Student: The target is the YlbF family regulator from Sporosarcina thermotolerans.
Target sequence: MMMTDEWMSIIEKAETLSDMILSSEIINEYRRANHAVYSDKLLAKAIYDFTNMKERYEEVQRFGRYHPDYKTVMKDIRIQKRNLDMNEQIAALRIAENDVQNLLNEVSAIIAKSVSDSVKAPAGDGFFTDSSCGGGCGSGGSCSCSA
Starting binder sequence: SDALSKLLDLLFFSSGSPDPKKQARQLIKAFAELQEELARLSSHPSDDEKEEIAAIVLKVLFKKLRPILDDDDPPDPPPPRRLRRILDLDDDDD

Backbone model:
Amino acid sequence: MMMTDEWMSIIEKAETLSDMILSSEIINEYRRANHAVYSDKLLAKAIYDFTNMKERYEEVQRFGRYHPDYKTVMKDIRIQKRNLDMNEQIAALRIAENDVQNLLNEVSAIIAKSVSDSVKAPAGDGFFTDSSCGGGCGSGGSCSCSA
Amino acid sequence: SDALSKLLDLLFFSSGSPDPKKQARQLIKAFAELQEELARLSSHPSDDEKEEIAAIVLKVLFKKLRPILDDDDPPDPPPPRRLRRILDLDDDDD
């Protein structure tokens, strides 16, 4: 009914906003940084190798110090992580990922606040309290009797 | 309130686009139009309904971003592409 028309408009506006975000420089930089890392066969292999070592690290960590490879695995994974952390292209991708996450977080905060603000006290219910019409209606005339 | 300001700072400081001020104005307008449509909701949603509304809007808004950022590939178990998750070790829990 009326909610259906409202929802169609909301979805259309959300899709328009999505297209603008997709065209933003933050998303474009993420695409470039991601491509720079994964198109480099040596970097991609190093990331793959680290992923495999991380699985072994988790296995050894569950087993504890009794595992025969405990010291070696713990040392090796930290060396591999340090090498990846110091790589400039990986560092740039990590920065770009963080920037994208910050963008998504800020957009989410805006939408959550807009929904909260759109649900004010219903007309005729919350504005007819005996304790004046509130601070925004200092003269009382702006809180019309219909409200 | 600070969220919109931070978003605009992020977009403006990443200047490499042909006209960042025009893009910022268009984005601000798109946000204002979405907020206006949300304000037109004629029903009076409960707190639970507000959360559901926000979740639906965010799902629509981020639908096109998921293929770029999401690590879900075809049925095979894909490696995640987000280095933040890959490079985290559990013993950093302190």
């Amino acid at each position: 009914m009326m909610m259906t028309d409202e929802w169609m408009s909301i979805i259309e506006k959300a899709e328009t906003l999505s297209d603008m975000i997709l065209s933003s420089e933050i998303i474009n930089e993420y695409r470039r940084a991601n491509h720079a890392v994964y198109s480099d066969k040596l970097l991609a292999k190093a990331i793959y190798d680290f992923t495999n070592m991380k699985e072994r690290y988790e296995e050894v960590q569950r087993f504890g110090r009794y595992h025969p490879d405990y010291k070696t695995v713990m040392k090796d994974i930290r060396i591999q992580k340090r090498n990846l952390d110091m790589n400039e292209q990986i560092a740039a991708l990590r920065i770009a990922e963080n920037d994208v996450q910050n963008l998504l977080n800020e957009v989410s905060a805006i939408i959550a606040k807009s929904v909260s603000d759109s649900v004010k006290a219903p007309a005729g219910d919350g504005f007819f309290t005996d304790s004046s019409c509130g601070g925004g209606c200092g003269s009382g005339g702006s809180c019309s009797c219909s409200a | 309130s600070d969220a919109l300001s931070k978003l605009l700072d992020l977009l403006f400081f990443s200047s490499g686009s042909p006209d960042p001020k025009k893009q910022a104005r268009q984005l601000i307008k798109a946000f204002a139009e979405l907020q206006e449509e949300l304000a037109r909701l004629s029903s009076h949603p409960s707190d639970d309904e507000k959360e559901e509304i926000a979740a639906i809007v965010l799902k629509v808004l981020f639908k096109k971003l998921r293929p770029i950022l999401d690590d879900d590939d075809p049925p095979d178990p894909p490696p995640p592409r987000r280095l933040r998750r890959i490079l985290d070790l559990d013993d950093d829990d302190d």
Every structure here, and every verdict on binding drawn from it, is computed rather than measured.

Student: The starting binder is the reference. The first mutant has L to F at position 61 and L to F at position 87. What do those leucines do?

Tutor: L61, on the binder's third helix, touches the target's L17, V107 and I111, and its backbone hydrogen-bonds to S18. L87, on the fourth, meets F50, L84 and R94, with a backbone hydrogen bond to K81. The mutant ranks worse, so the reference stays. F61 gains I21 but loses I111; F87 gains I90 but loses the bond to K81. With both changes made together, the contacts don't show which one costs more.

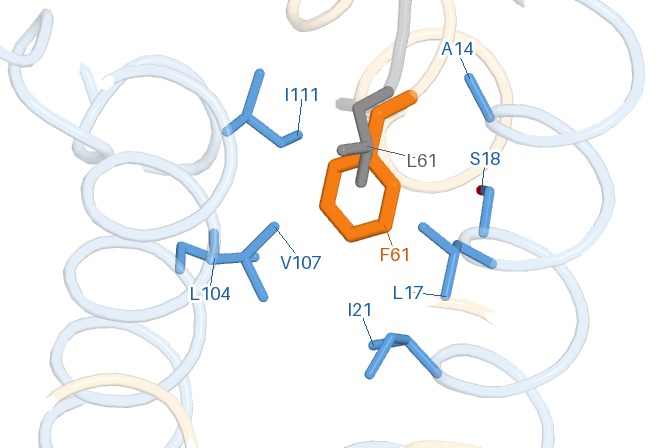
L to F at position 61, with the old side chain gray, the new one orange, and target residues including L17, S18, I21 and V107 blue. These views use one predicted model apiece and draw its polar contacts as dashes; only those that persist from model to model count as bonds in the text.

Student: Keep the reference, then, and try L to F at position 7 with L to N at position 61.

Tutor: L7, on the first helix, touches the target's L103 and V107; L61 has the contacts just described. This time the modelled interface deteriorates badly, and no reliable placement of the binder emerges. The reference is unchanged. A likely contributor is N61, a polar side chain where the target offers mostly oily ones, though L7F may share the blame.

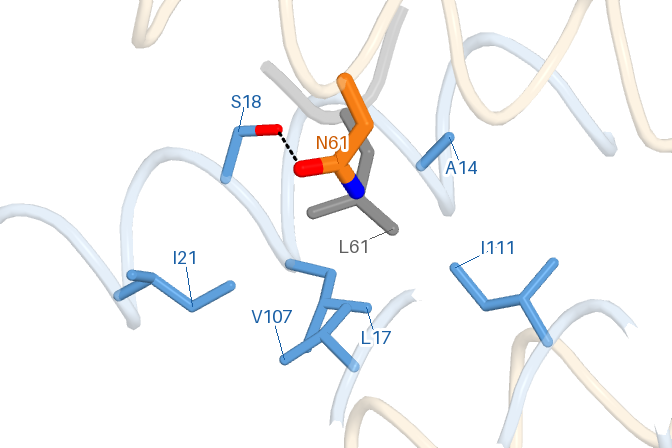
L to N at position 61, near the target's L17, V107 and I111.

Student: What about E to K at position 37 and L to K at position 58?

Tutor: E37, on the second helix, hydrogen-bonds to the target's S9 and lies against I10 and K13. L58, on the third, touches S108 and I111. This mutant is expected to be a much weaker binder, again without a dependable pose, and the reference holds. Perhaps K37 hurts by setting positive charge beside the target's own K13, but the two changes can't be separated.

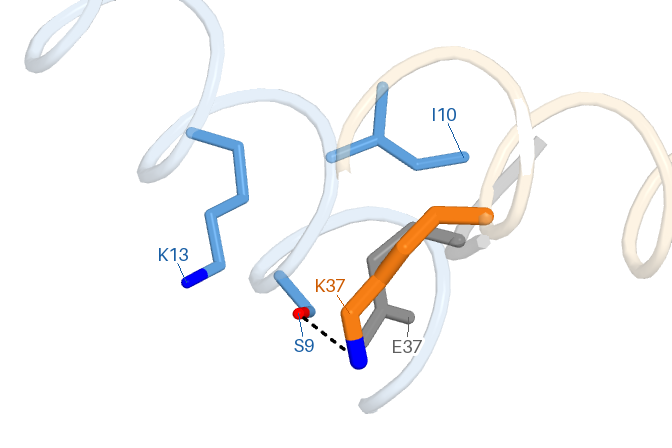
E to K at position 37, near the target's S9, I10 and K13.

Student: Now L to I at position 27, L to F at position 61 again, and R to L at position 84.

Tutor: L27, on the second helix, rests on the target's L17. R84, on the fourth, contacts Q101, and its backbone bonds to E97. The trio ranks worse than the reference, which stays. I27 touches M20 instead of L17, F61 keeps its old contacts and adds I21, and L84 reaches E97, N98, F128 and T129. More contacts don't bring a better prediction, and nothing here explains why.

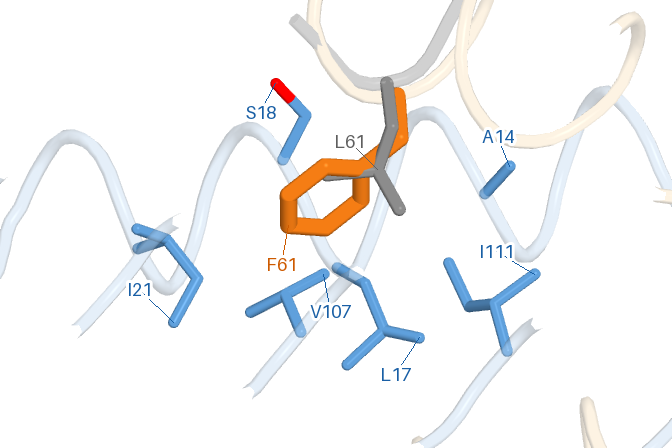
L to F at position 61, near the target's L17, I21, V107 and I111.

Student: The next mutant has I to A at position 56, V to L at position 60 and L to Q at position 65.

Tutor: All three sit on the third helix. I56 only grazes the target's W7, V60 touches I11 and A14, and L65 meets I21, L22 and I27. The modelled interface falls apart, with no trustworthy pose, so the reference remains. Q65 may matter most, being polar opposite three oily residues, but that is a guess among three changes.

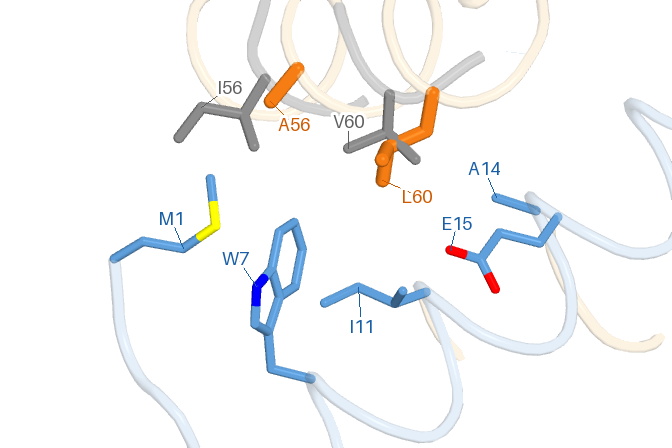
I to A at position 56 and V to L at position 60, near the target's W7, I11 and A14.

Student: And F to L at position 62 with D to H at position 91?

Tutor: F62, on the third helix, touches the target's L104 and V107. D91, in the loop near the binder's end, forms a salt bridge with R78. The mutant ranks far worse and finds no convincing pose; the reference stands. Losing the negative charge that pairs with R78 is a plausible cause, as is the smaller side chain at 62.

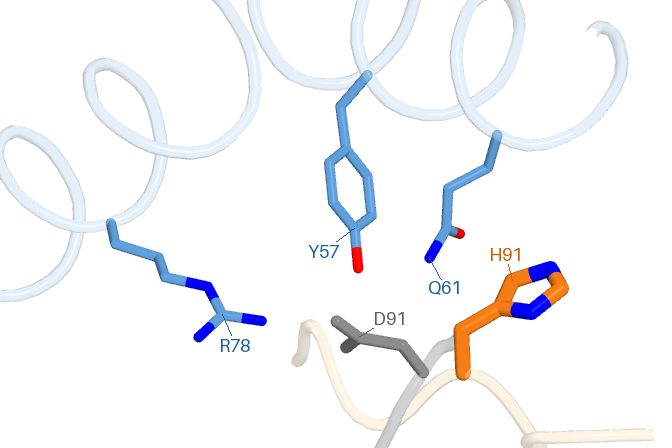
D to H at position 91, near the target's R78 and Y57.

Student: Try R to Q at position 82 and D to E at position 88.

Tutor: Both are loop residues. R82 makes only slight contact with the target's E97 and Q101, while D88 hydrogen-bonds to K54 through its backbone. The prediction hardly moves, and the reference is kept. Q82 now touches F128, and E88 keeps the backbone bond, which doesn't depend on its side chain. That may be why the second change is tolerated.

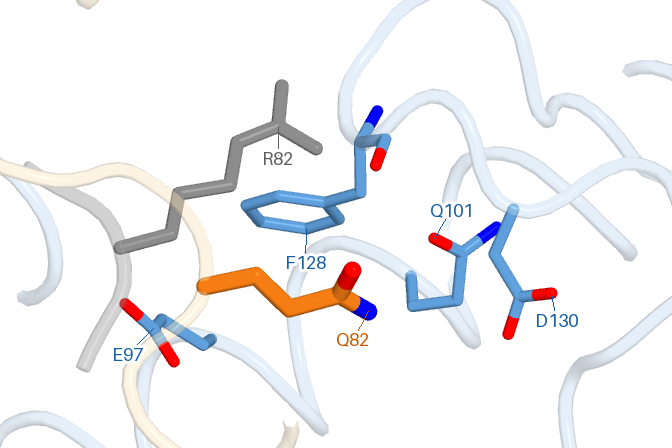
R to Q at position 82, near the target's E97, Q101 and F128.

Student: Next come K to R at position 6, L to F at position 65 and L to F at position 87.

Tutor: K6, on the first helix, lies against the target's E106; L65 and L87 have the contacts already given. This mutant is expected to be a stronger binder, and it becomes the reference. R6 adds a salt bridge with E106, F65 gains S18 and L104, and F87 gains I90 while losing the bond to K81. The larger F65 probably fills more of an oily surface, but the credit belongs to the set.

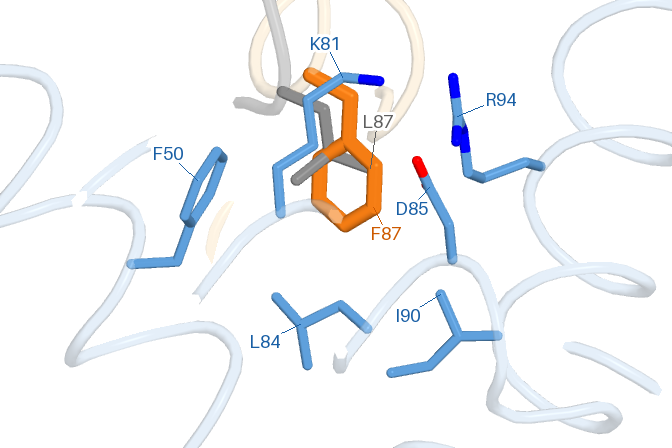
L to F at position 87, near the target's F50, L84, I90 and R94.

Student: On that new reference, L to F at position 61 returns, with P to L at position 78.

Tutor: L61 now touches the target's S18, V107 and I111 and keeps its backbone bond to S18. P78, in the loop before the fourth helix, has no steady contact. The modelled interface improves, so this is the new reference. F61 adds L17 and I21 and loses nothing, while L78 still touches nothing steadily. The ring's extra oily contact may help here, although F61 ranked worse in two earlier mixtures.

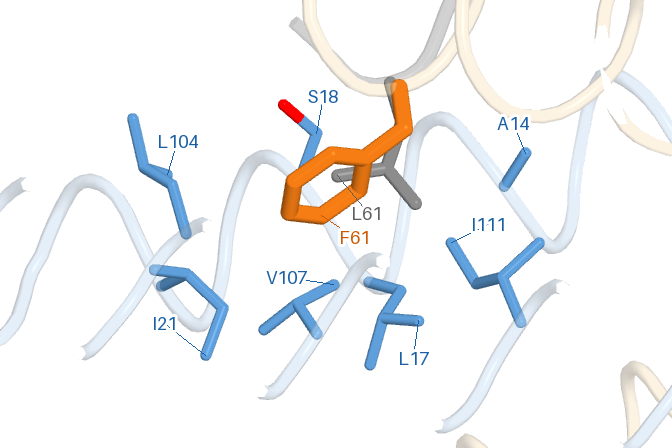
L to F at position 61, near the target's L17, I21, V107 and I111.

Student: Now A to R at position 3, A to Q at position 30 and L to K at position 41.

Tutor: A3, on the first helix, touches the target's I110. On the second, A30 touches L17 and M20, and L41 touches W7 and I10. The mutant ranks far worse, and the reference stays. Yet R3 and K41 form salt bridges, with E106 and E6, and Q30 hydrogen-bonds to the backbone of K13. One possible reason is the cost of placing charged K41 against W7 and I10.

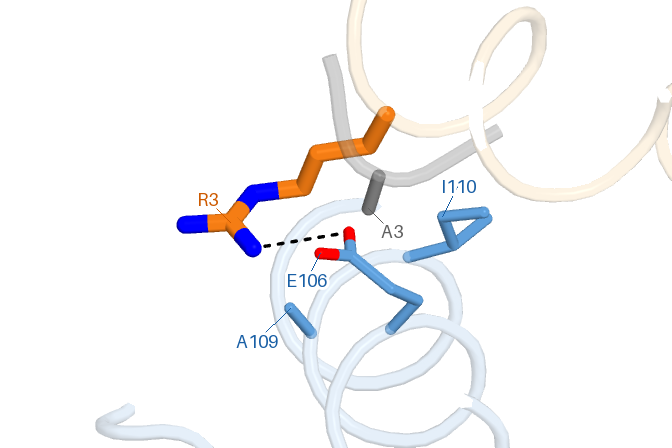
A to R at position 3, with the old binder laid onto the new pose, near the target's E106, A109 and I110.

Student: What do E to D at position 37, V to N at position 57 and R to I at position 81 do?

Tutor: E37 touches the target's S9, I10 and K13. V57, on the third helix, lies on I111, and R81, in a loop, scarcely reaches E97. The modelled interface collapses, leaving no pose to rely on, and the reference is unchanged. Polar N57 facing oily I111 is one suspect; D37 keeps the charge but is shorter.

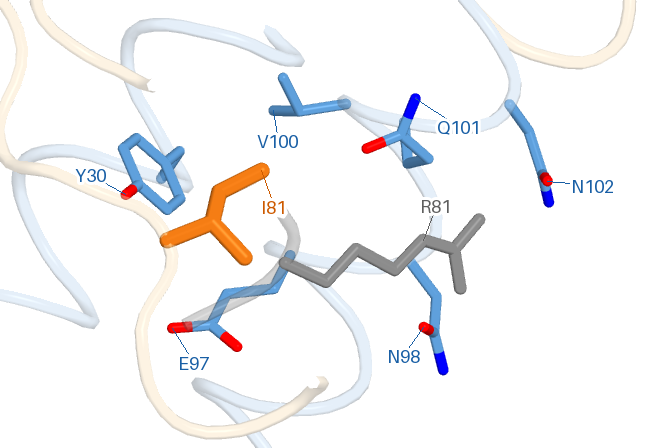
R to I at position 81, near the target's E97, N98 and Q101.

Student: L to I at position 27 comes back, this time with S to A at position 42.

Tutor: L27 now touches the target's M20 and I21, while S42, at the far end of the same helix, has no steady contact. The pair ranks worse, so the reference holds. I27 keeps both contacts and A42 even gains V115. The contacts don't account for the drop.

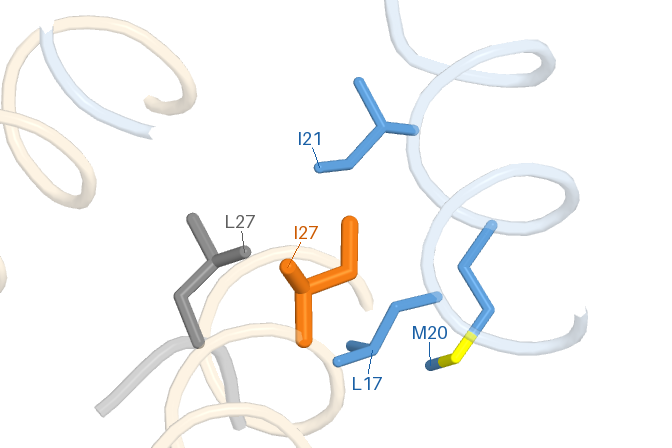
L to I at position 27, near the target's L17, M20 and I21.

Student: Then P to L at position 80 and L to V at position 83?

Tutor: P80, in the loop, touches nothing steadily. L83, which opens the fourth helix, meets the target's I47, L93, R94 and E97, with a backbone bond to E97. The mutant comes out level with the reference, which is retained. V83, a smaller side chain, keeps only its contact with E97. Why that loss goes unpunished isn't clear.

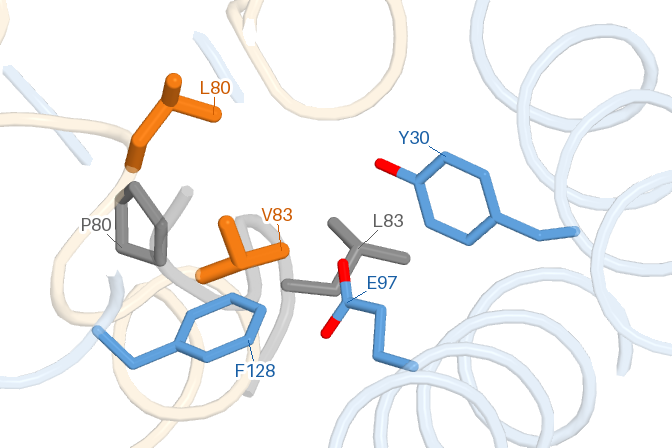
P to L at position 80 and L to V at position 83, with the old binder laid onto the new pose, near the target's E97 and F128.

Student: Next, S to R at position 14 and F to I at position 31.

Tutor: S14, near the end of the first helix, has no steady contact. F31, on the second, touches the target's L17 and I110. This one ranks better and becomes the reference. R14 touches I95 and forms a salt bridge with D99, while I31 keeps both of F31's contacts. The new charge pair is the likelier source of the gain, even though R6 loses its salt bridge with E106.

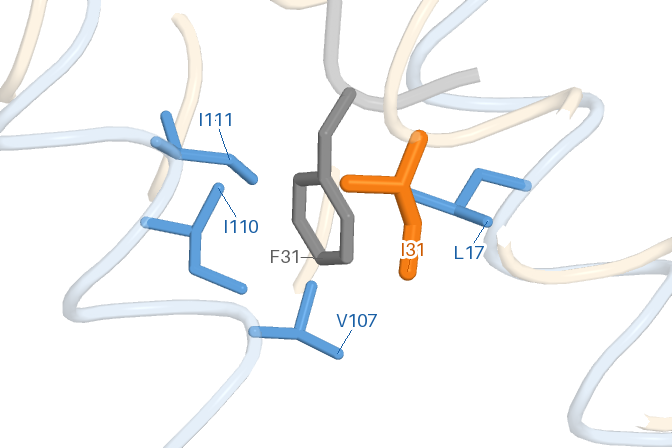
F to I at position 31, near the target's L17, V107 and I110.

Student: Last, A to Q at position 30 with R to L at position 84.

Tutor: A30 touches the target's M20, and R84 hydrogen-bonds to N98. The result is about even, so the reference stays. Q30 adds T16 and L17; L84 gives up the bond to N98 and touches E97. Small gains and losses may simply cancel.

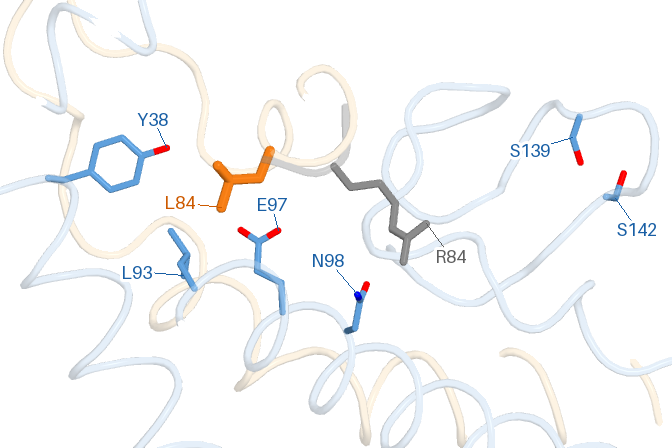
R to L at position 84, near the target's L93, E97 and N98.

Student: So which design finishes on top?

Tutor: The one carrying K6R, S14R, F31I, L61F, L65F, P78L and L87F, which ranks far better than the start.
Final binder sequence: SDALSRLLDLLFFRSGSPDPKKQARQLIKAIAELQEELARLSSHPSDDEKEEIAAIVLKVFFKKFRPILDDDDPPDPLPPRRLRRIFDLDDDDD

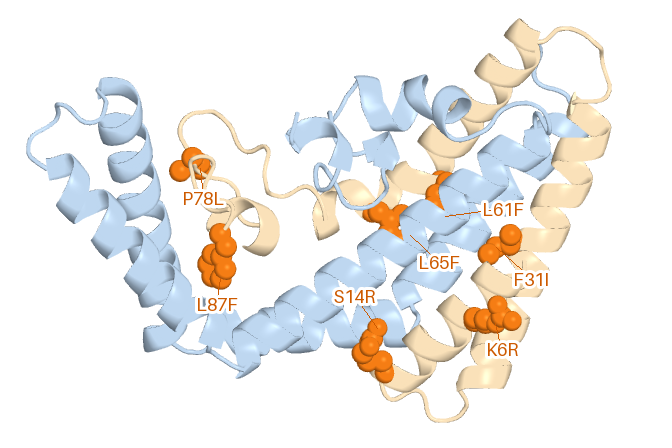
The whole final complex, with the target pale blue, the binder pale orange, and the side chains that differ from the start as orange spheres.

Student: What does this target want from a binder?

Tutor: The predictions favor an oily core on the binder's second and third helices: leucines at 27, 34, 38 and 41, valine at 57, leucine at 58, and phenylalanines at 61 and 65, facing target residues such as L17, I21, V107 and I111. On the fourth helix, F87 sits among F50, L84 and I90. F61 and F87 rank well only in some combinations, so context matters.

Around that core, charge should match charge: R14 with the target's D99, K64 with D19, and E37 near K13. Both replacements tried at 37 came in mutants that fared very badly, so glutamate looks safest there.

Best avoided are polar or charged side chains facing the oily patches, as at 41, 57, 58, 61 and 65. Each was tried only alongside other changes, so that is a strong suspicion, not an isolated result. Positions 30, 82, 84 and 88 look more forgiving, with changes there leaving the prediction level in at least one mutant.